Side-chain changes in a minibinder against a YceI-like protein from Nonlabens

The target is a lipid/polyisoprenoid-binding YceI-like domain-containing protein from Nonlabens, and the sequence used may represent a single domain of it.

Target sequence: MKTTIALLLVCASLLLNNKINTTDSKITFTFDSEGVAGTIGDIQSQSEIDLTQIEESIIKGSVSVGSIETGNFLRDGHLMWEKYFNRSDYPRIYFESNSIKENKDRTYKVEGNLTIKGISKPVTFMAVKKDNFINITGNIYTSDWNINIQKERKKNKATIAMKLKIE

The binder is a helical minibinder of 69 residues.

Starting sequence: SIKDYFKFFLGENLSEEISKKKMKEILDFASEKASKLSPADRAALKEIIKLFKKGSLQAVYDYIEEYFQ

Predicted structure:
Amino acid sequence: MKTTIALLLVCASLLLNNKINTTDSKITFTFDSEGVAGTIGDIQSQSEIDLTQIEESIIKGSVSVGSIETGNFLRDGHLMWEKYFNRSDYPRIYFESNSIKENKDRTYKVEGNLTIKGISKPVTFMAVKKDNFINITGNIYTSDWNINIQKERKKNKATIAMKLKIE
Amino acid sequence: SIKDYFKFFLGENLSEEISKKKMKEILDFASEKASKLSPADRAALKEIIKLFKKGSLQAVYDYIEEYFQ
């Protein structure tokens, strides 16, 4: 009796971690210097969200390079080139958090590794929980992953926004 | 717009920098995604491919310039 109850409690606690509903999640970006907005999808997630202690959560997943849409199908095809995102060799972009710390204002600093074009770099994002979503924002410079759309590093700034549905 | 496309890839000249091989790669990818294009964009893609198969990159560039103006 006690052993059966203990097993049921362990199984229930394993089911308490929340996942990300990838179908209802959205990732957008801008290439800031050009004022070009886009979306990226085919989201896969292995995230584990602890709603009682968000700092103990793991944000982990990937998106497909081939799902990039910027509103111009020639630009989208051009971005797939070996010189840019190189979809043929590196079809997915990966992120995995390694630290989530609460700020004074109930936002969270999310540190992790972003892998684009086979290059992994540390990045810092800001997260906030709003309703049933975790909203994550931050900036990257695509030239740090050898994606040089413009010559100067500062002109390769991309703003990232993720709206991740908690389920 | 096509003007935004040219400015976006600074140092890329559509008439000078895009080989037939590179243009084919762009059109193959666009064809892969054709179901997500608007009806107008699908029709434009079809015409661009037709012109490309005729072997003149200049005809392709002229069409792109007119369509995306």
């Amino acid at each position: 009796m006690k052993t059966t109850i203990a097993l049921l409690l362990v199984c229930a606690s394993l089911l308490l971690n929340n996942k990300i509903n990838t179908t209802d999640s959205k990732i957008t970006f801008t290439f800031d210097s050009e004022g070009v907005a886009g979306t990226i999808g085919d989201i896969q997630s292995q995230s584990e969200i602890d709603l009682t202690q968000i700092e103990e959560s793991i944000i982990k997943g990937s998106v497909s390079v081939g799902s990039i849409e910027t509103g111009n199908f020639l630009r989208d095809g051009h971005l797939m080139w070996e010189k840019y995102f190189n979809r043929s060799d590196y079809p997915r972009i990966y992120f995995e958090s390694n630290s989530i710390k609460e700020n004074k204002d109930r936002t969270y600093k999310v540190e992790g590794n972003l892998t684009i074009k086979g290059i992994s770099k540390p990045v810092t994002f800001m997260a906030v929980k709003k309703d049933n979503f975790i909203n994550i924002t931050g900036n990257i410079y695509t030239s740090d992953w050898n994606i040089n759309i413009q010559k100067e590093r500062k002109k390769n700034k991309a703003t990232i926004a993720m709206k991740l549905k908690i389920e | 717009s096509i003007k935004d496309y040219f400015k976006f890839f600074l140092g890329e000249n559509l008439s000078e920098e895009i080989s037939k091989k590179k243009m084919k790669e762009i059109l193959d990818f666009a064809s892969e995604k054709a179901s997500k294009l608007s009806p107008a964009d699908r029709a434009a893609l079809k015409e661009i491919i037709k012109l490309f198969k005729k072997g003149s990159l200049q005809a392709v560039y002229d069409y792109i310039e007119e369509y995306f103006q």

The site runs from Gly66 to Arg87 of the target and combines short helices with loops. It presents the hydrophobic side chains of Phe73, Leu74, Met80 and Trp81 among polar ones such as Arg75, His78 and Arg87. All structures and effects described here are model-based predictions, untested by experiment. Each candidate is compared with the parent, the best design up to that point, which is initially the starting sequence.

The candidate carrying F29D and L45I is predicted to bind much more weakly. In the parent, Phe29 of the binder's second helix lies against the target's Gly66, Asp76, Gly77, Met80 and Arg87, while Leu45 of the third helix meets the target's Phe73. Asp29 instead touches His78 and Trp81, Ile45 has no stable partner, and the binder shifts position. Lost hydrophobic packing is a likely cause, though either change could contribute.

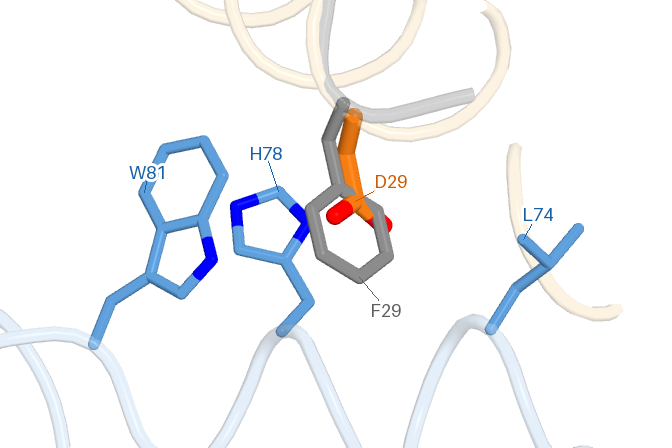
F29D near target Leu74, His78 and Trp81, with the old binder laid onto the new pose; the old side chain is gray, the new one orange and target residues blue. Each close-up shows one of several predicted models, with close polar atoms joined by dashes; the text counts only contacts that most of the models share.

Combining E12I with L37A is expected to reduce affinity sharply. Binder position 12, in a loop, makes no lasting contact as either residue. Leu37, in another binder loop, rests on the target's Phe73, and the shorter alanine loses that contact. The binder's Ile26 also leaves the target's Leu74 and Gly77.

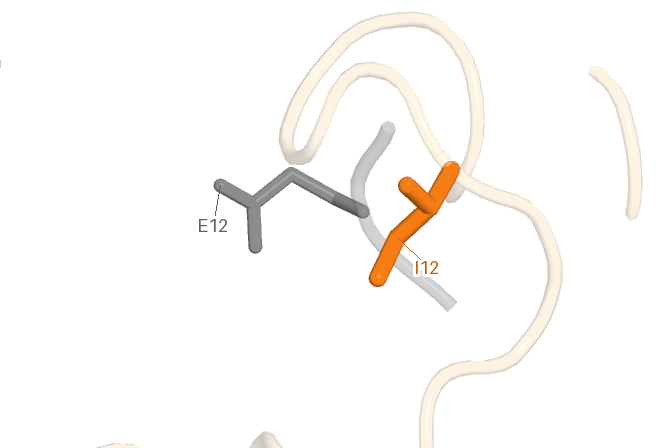
E12I, with the old binder laid onto the new pose and no target residue close enough to draw.

With K36V and L45Y, the binder is predicted to bind worse. Lys36, in its second helix, only grazes the target's Glu69, and valine finds no steady partner. Tyr45 still meets the target's Phe73, but the binder's Ile48 no longer does, so the larger ring may disturb the packing there.

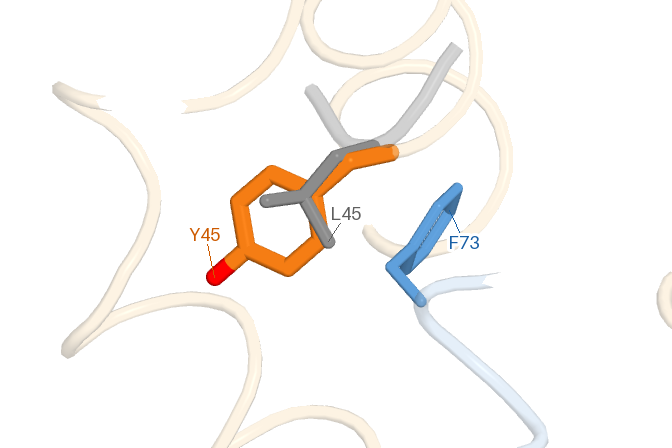
L45Y beside target Phe73.

D41N leaves predicted affinity essentially unchanged, and the parent is retained. Both side chains lie against the target's Phe73 from the binder's third helix. Because they are similar in size and shape, the charge at this position appears to matter little.

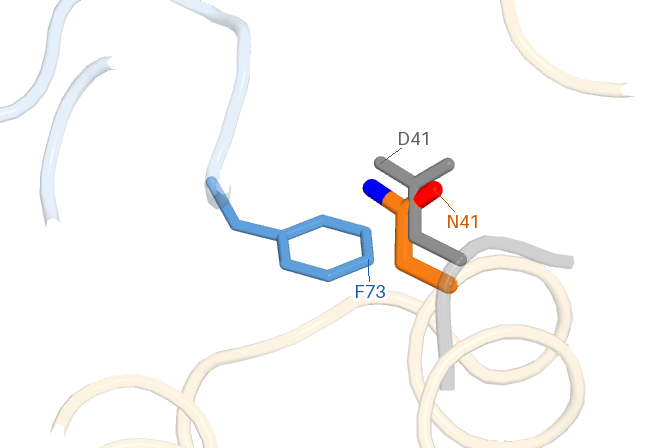
D41N beside target Phe73.

A candidate with Y5D and L45E is predicted to bind far worse. Tyr5, in the binder's first helix, ordinarily covers the target's Leu74, Arg75 and His78 and forms a hydrogen bond with the histidine. The candidate cannot be placed reliably on the target. Both changes put a carboxylate where a largely nonpolar side chain was packed, which would plausibly be costly.

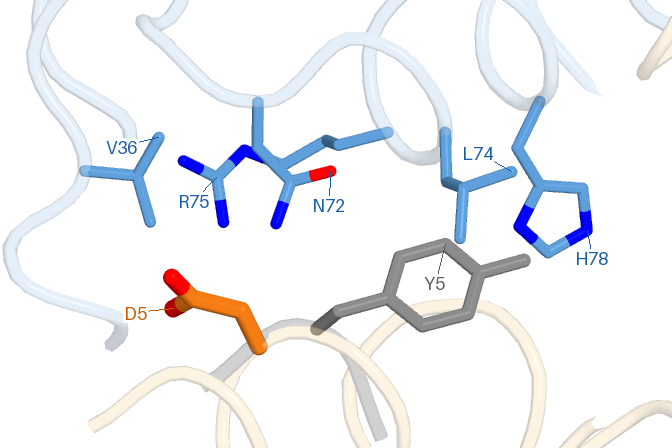
Y5D with target Val36, Asn72, Leu74, Arg75 and His78.

Together, L10Y and F29S are expected to reduce affinity. Binder position 10, in the first helix, exchanges contact with the target's Gln150 for His78. Ser29 keeps contact with Gly77 and gains a hydrogen bond to Trp81, but gives up the rest of the surface that phenylalanine covered. The new contacts apparently do not make up for those lost.

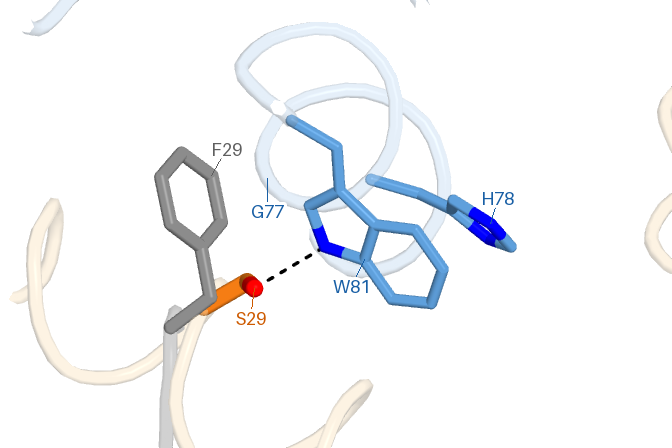
F29S near target Gly77, His78 and Trp81, with the old binder laid onto the new pose.

The pair D4N and F29I is predicted to bind much more weakly. Asp4, in the binder's first helix, loses only a marginal contact with the target's Arg75. Ile29 retains Gly77 and Met80 but no longer reaches Gly66, Asp76 or Arg87. This suggests that hydrophobicity alone cannot replace a broad, flat ring, although D4N may share the cost.

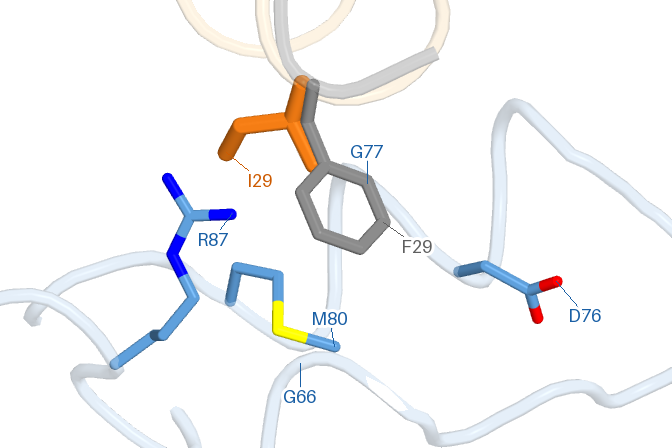
F29I with target Gly66, Asp76, Gly77, Met80 and Arg87.

L37E alone is expected to reduce affinity greatly. The binder's leucine packed against the target's Phe73, whereas with glutamate no dependable binding arrangement emerges. Taken with the earlier alanine candidate, this suggests that the loop needs a nonpolar side chain long enough to reach the ring.

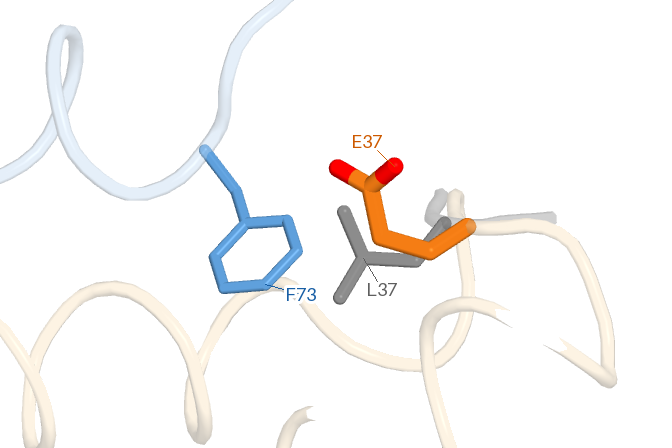
L37E beside target Phe73.

With E12G, the binder is predicted to bind about as well as the parent, which stays in place. Neither residue holds a stable target contact from this loop. The binder does shift: its Ile18 and Lys22 leave the target's Trp81, its Glu25 moves onto that ring, and new hydrogen bonds form elsewhere. These exchanges appear to balance.

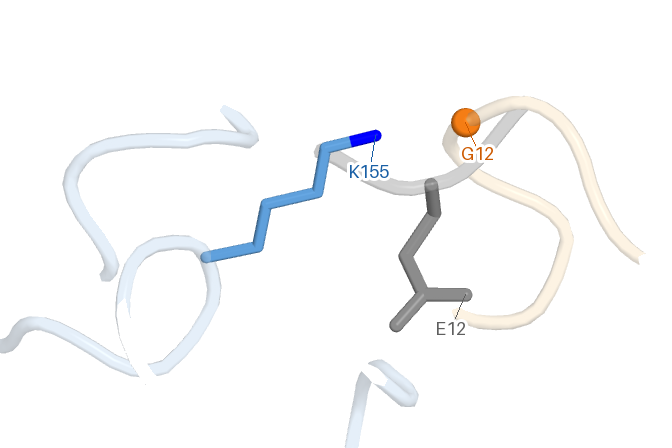
E12G near target Lys155, with the old binder laid onto the new pose.

Introducing L10F and F29L yields a candidate predicted to bind far worse. Its position on the target is too uncertain to show what replaces the contact of Leu10 with the target's Gln150, or those of Phe29 around Gly77. Leucine may lack the ring's reach, as isoleucine did, but the accompanying change prevents a firm attribution.

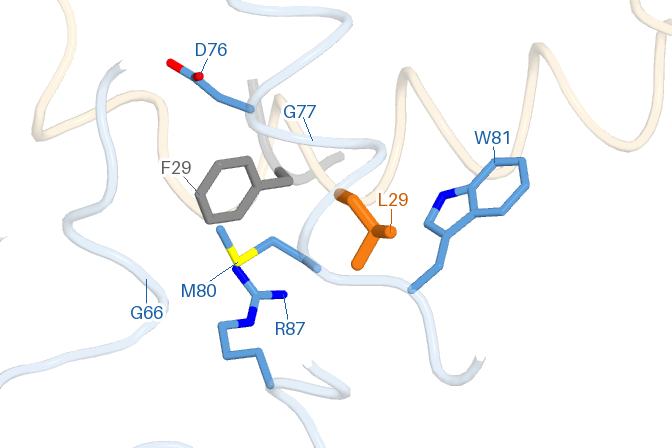
F29L with target Gly66, Asp76, Gly77, Met80, Trp81 and Arg87.

F29D by itself is predicted to bind much more weakly. The packing of the binder's phenylalanine gives way to no well-defined complex, so this change is sufficient for a large predicted loss. Glycines such as the target's Gly66 and Gly77 leave backbone exposed for a ring to lie on. A short carboxylate would cover little of it and could be repelled by the target's Asp76.

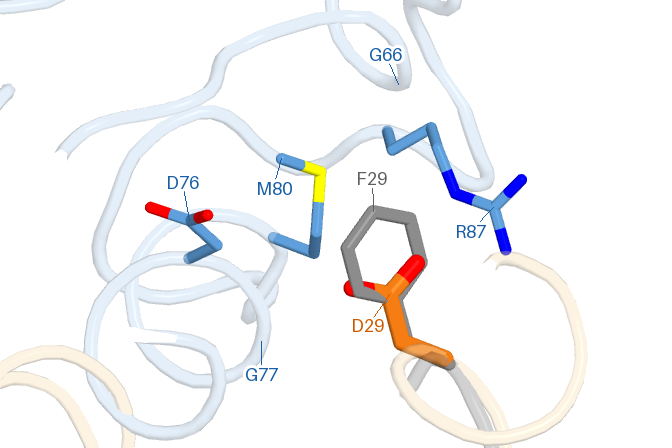
F29D, laid onto the earlier design's pose, with target Gly66, Asp76, Gly77, Met80 and Arg87.

The candidate with F6L and I48L is predicted to bind more tightly, and it becomes the parent. Position 6, in the binder's first helix, has no steady target contact before or after, and position 48, in the third, meets the target's Phe73 in both forms. The binder's Leu14 takes up contact with the target's Trp81 as Ile18 releases it. Leucine may fit better against Phe73 or within the binder's core, but the contacts do not explain the gain or assign it to either change.

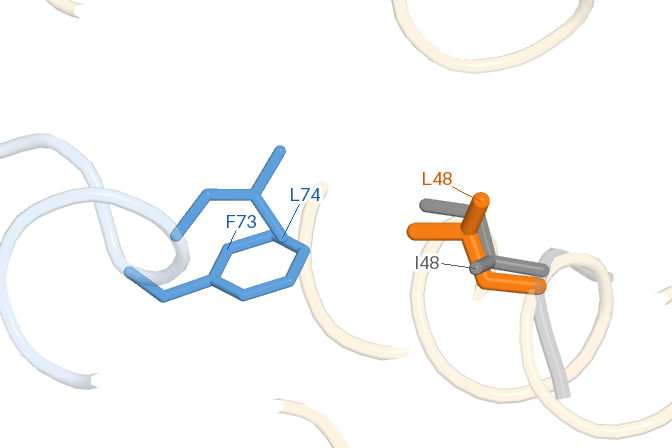
I48L beside target Phe73 and Leu74.

Adding F9N and K33L is expected to reduce affinity severely. In the parent, Phe9 of the binder's first helix lies on the target's Arg75, His78 and Tyr84, and Lys33 of the second donates a hydrogen bond to the backbone of the target's Gly66. The candidate has no reliable placement. Asparagine lacks the ring and leucine cannot donate that bond, so either loss could be responsible.

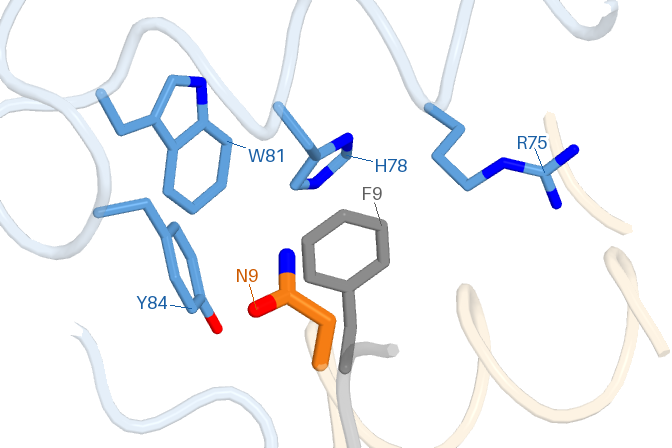
F9N, laid onto the earlier design's pose, with target Arg75, His78, Trp81 and Tyr84.

E12D with K22Q is predicted to bind worse. In the current parent, the binder's Glu12 forms a salt bridge with the target's Lys83 and a hydrogen bond with Tyr84, and the shorter aspartate makes neither. Gln22, in the second helix, still touches the target's Trp81 as lysine did, but the binder's Leu14 loses that ring.

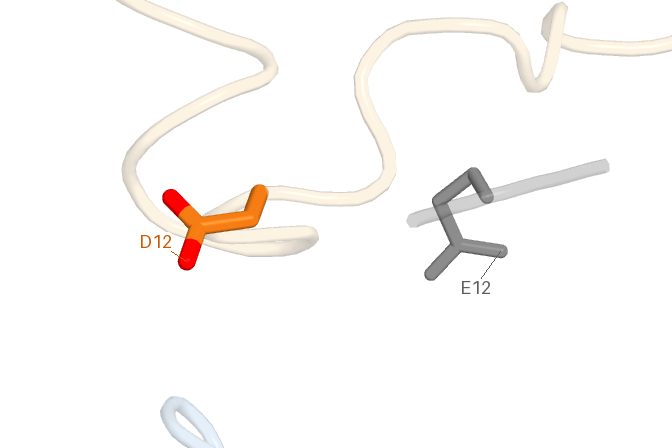
E12D, with the old binder laid onto the new pose and no target residue close enough to draw.

The combination of E12V and K22Y is predicted to bind much more weakly. Valine also forfeits the polar contacts of the binder's Glu12, and Tyr22 stays on the target's Trp81. Since E12G was tolerated in the earlier parent, the cost may lie partly at position 22 or in valine's effect on the loop. The contacts do not settle this.

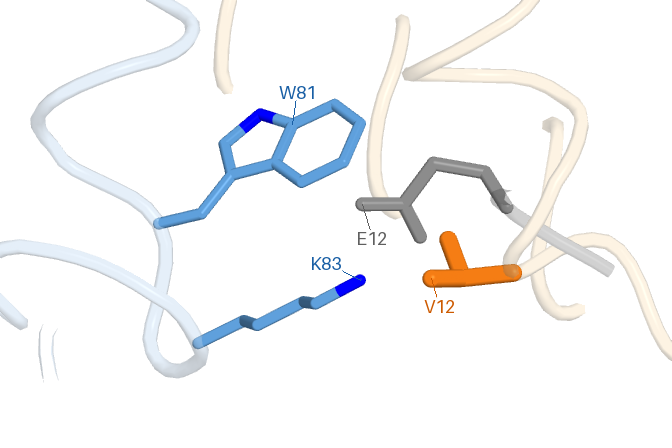
E12V near target Trp81 and Lys83, with the old binder laid onto the new pose.

E25L is expected to enhance affinity and is carried forward. Glu25, in the binder's second helix, only brushes the target's Trp81, whereas leucine sits against both Met80 and Trp81. A nonpolar side chain probably suits this sulfur-containing and aromatic surface better than a carboxylate does. The predicted gain comes even though the binder's Glu12 loses its salt bridge to Lys83 and its Ile26 leaves Trp81.

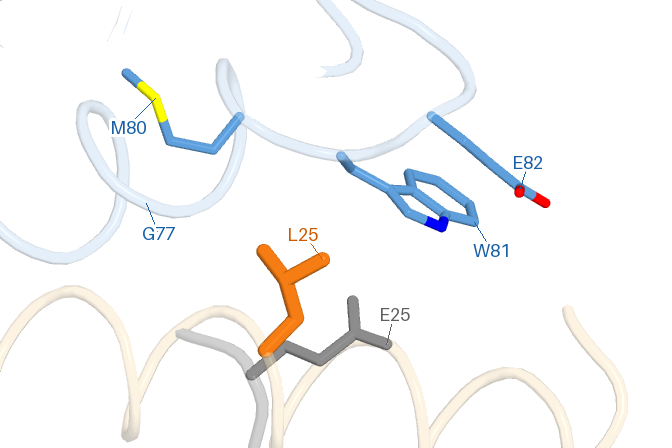
E25L with target Gly77, Met80, Trp81 and Glu82.

The best design overall carries F6L, E25L and I48L. It is predicted to bind far better than the starting design, with a confidently modelled interface.

Final sequence: SIKDYLKFFLGENLSEEISKKKMKLILDFASEKASKLSPADRAALKELIKLFKKGSLQAVYDYIEEYFQ

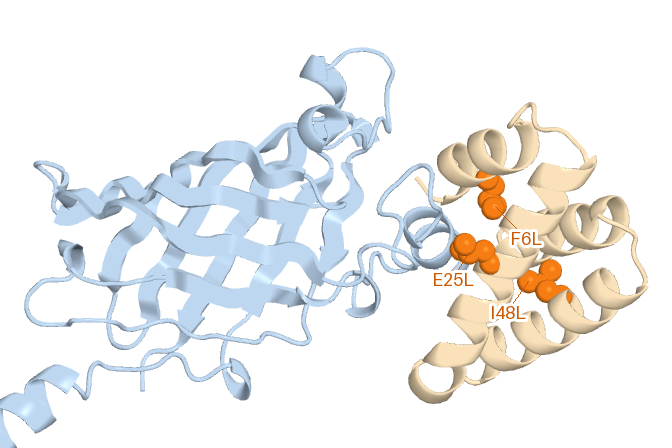
The final complex, with the target pale blue, the binder pale orange and side chains that differ from the start as orange spheres.

The predictions favor a binder that covers the target's exposed hydrophobic residues with closely fitting side chains. The clearest preferences are phenylalanine at binder position 29, over the target's Gly66, Gly77 and Met80, leucine at 25 against Met80 and Trp81, and leucine at 37 against Phe73. The binder's Ala30, Leu48, Ile64 and Phe68 complete the nonpolar cover of Phe73 and Leu74, and its aromatic Tyr5, Phe8 and Phe9 gather around His78. Polar support comes from the binder's Glu32, paired with Arg87, and Lys33, bonded to the backbone of Gly66, although neither is changed in isolation.

Position 41 accepts aspartate or asparagine, and the salt bridge from position 12 appears dispensable. The predictions disfavor acidic residues at 29 and 37 and, less conclusively because the changes come in pairs, any other smaller side chain at those positions, loss of the rings at 5 and 9, and replacement of Lys22 or Leu45.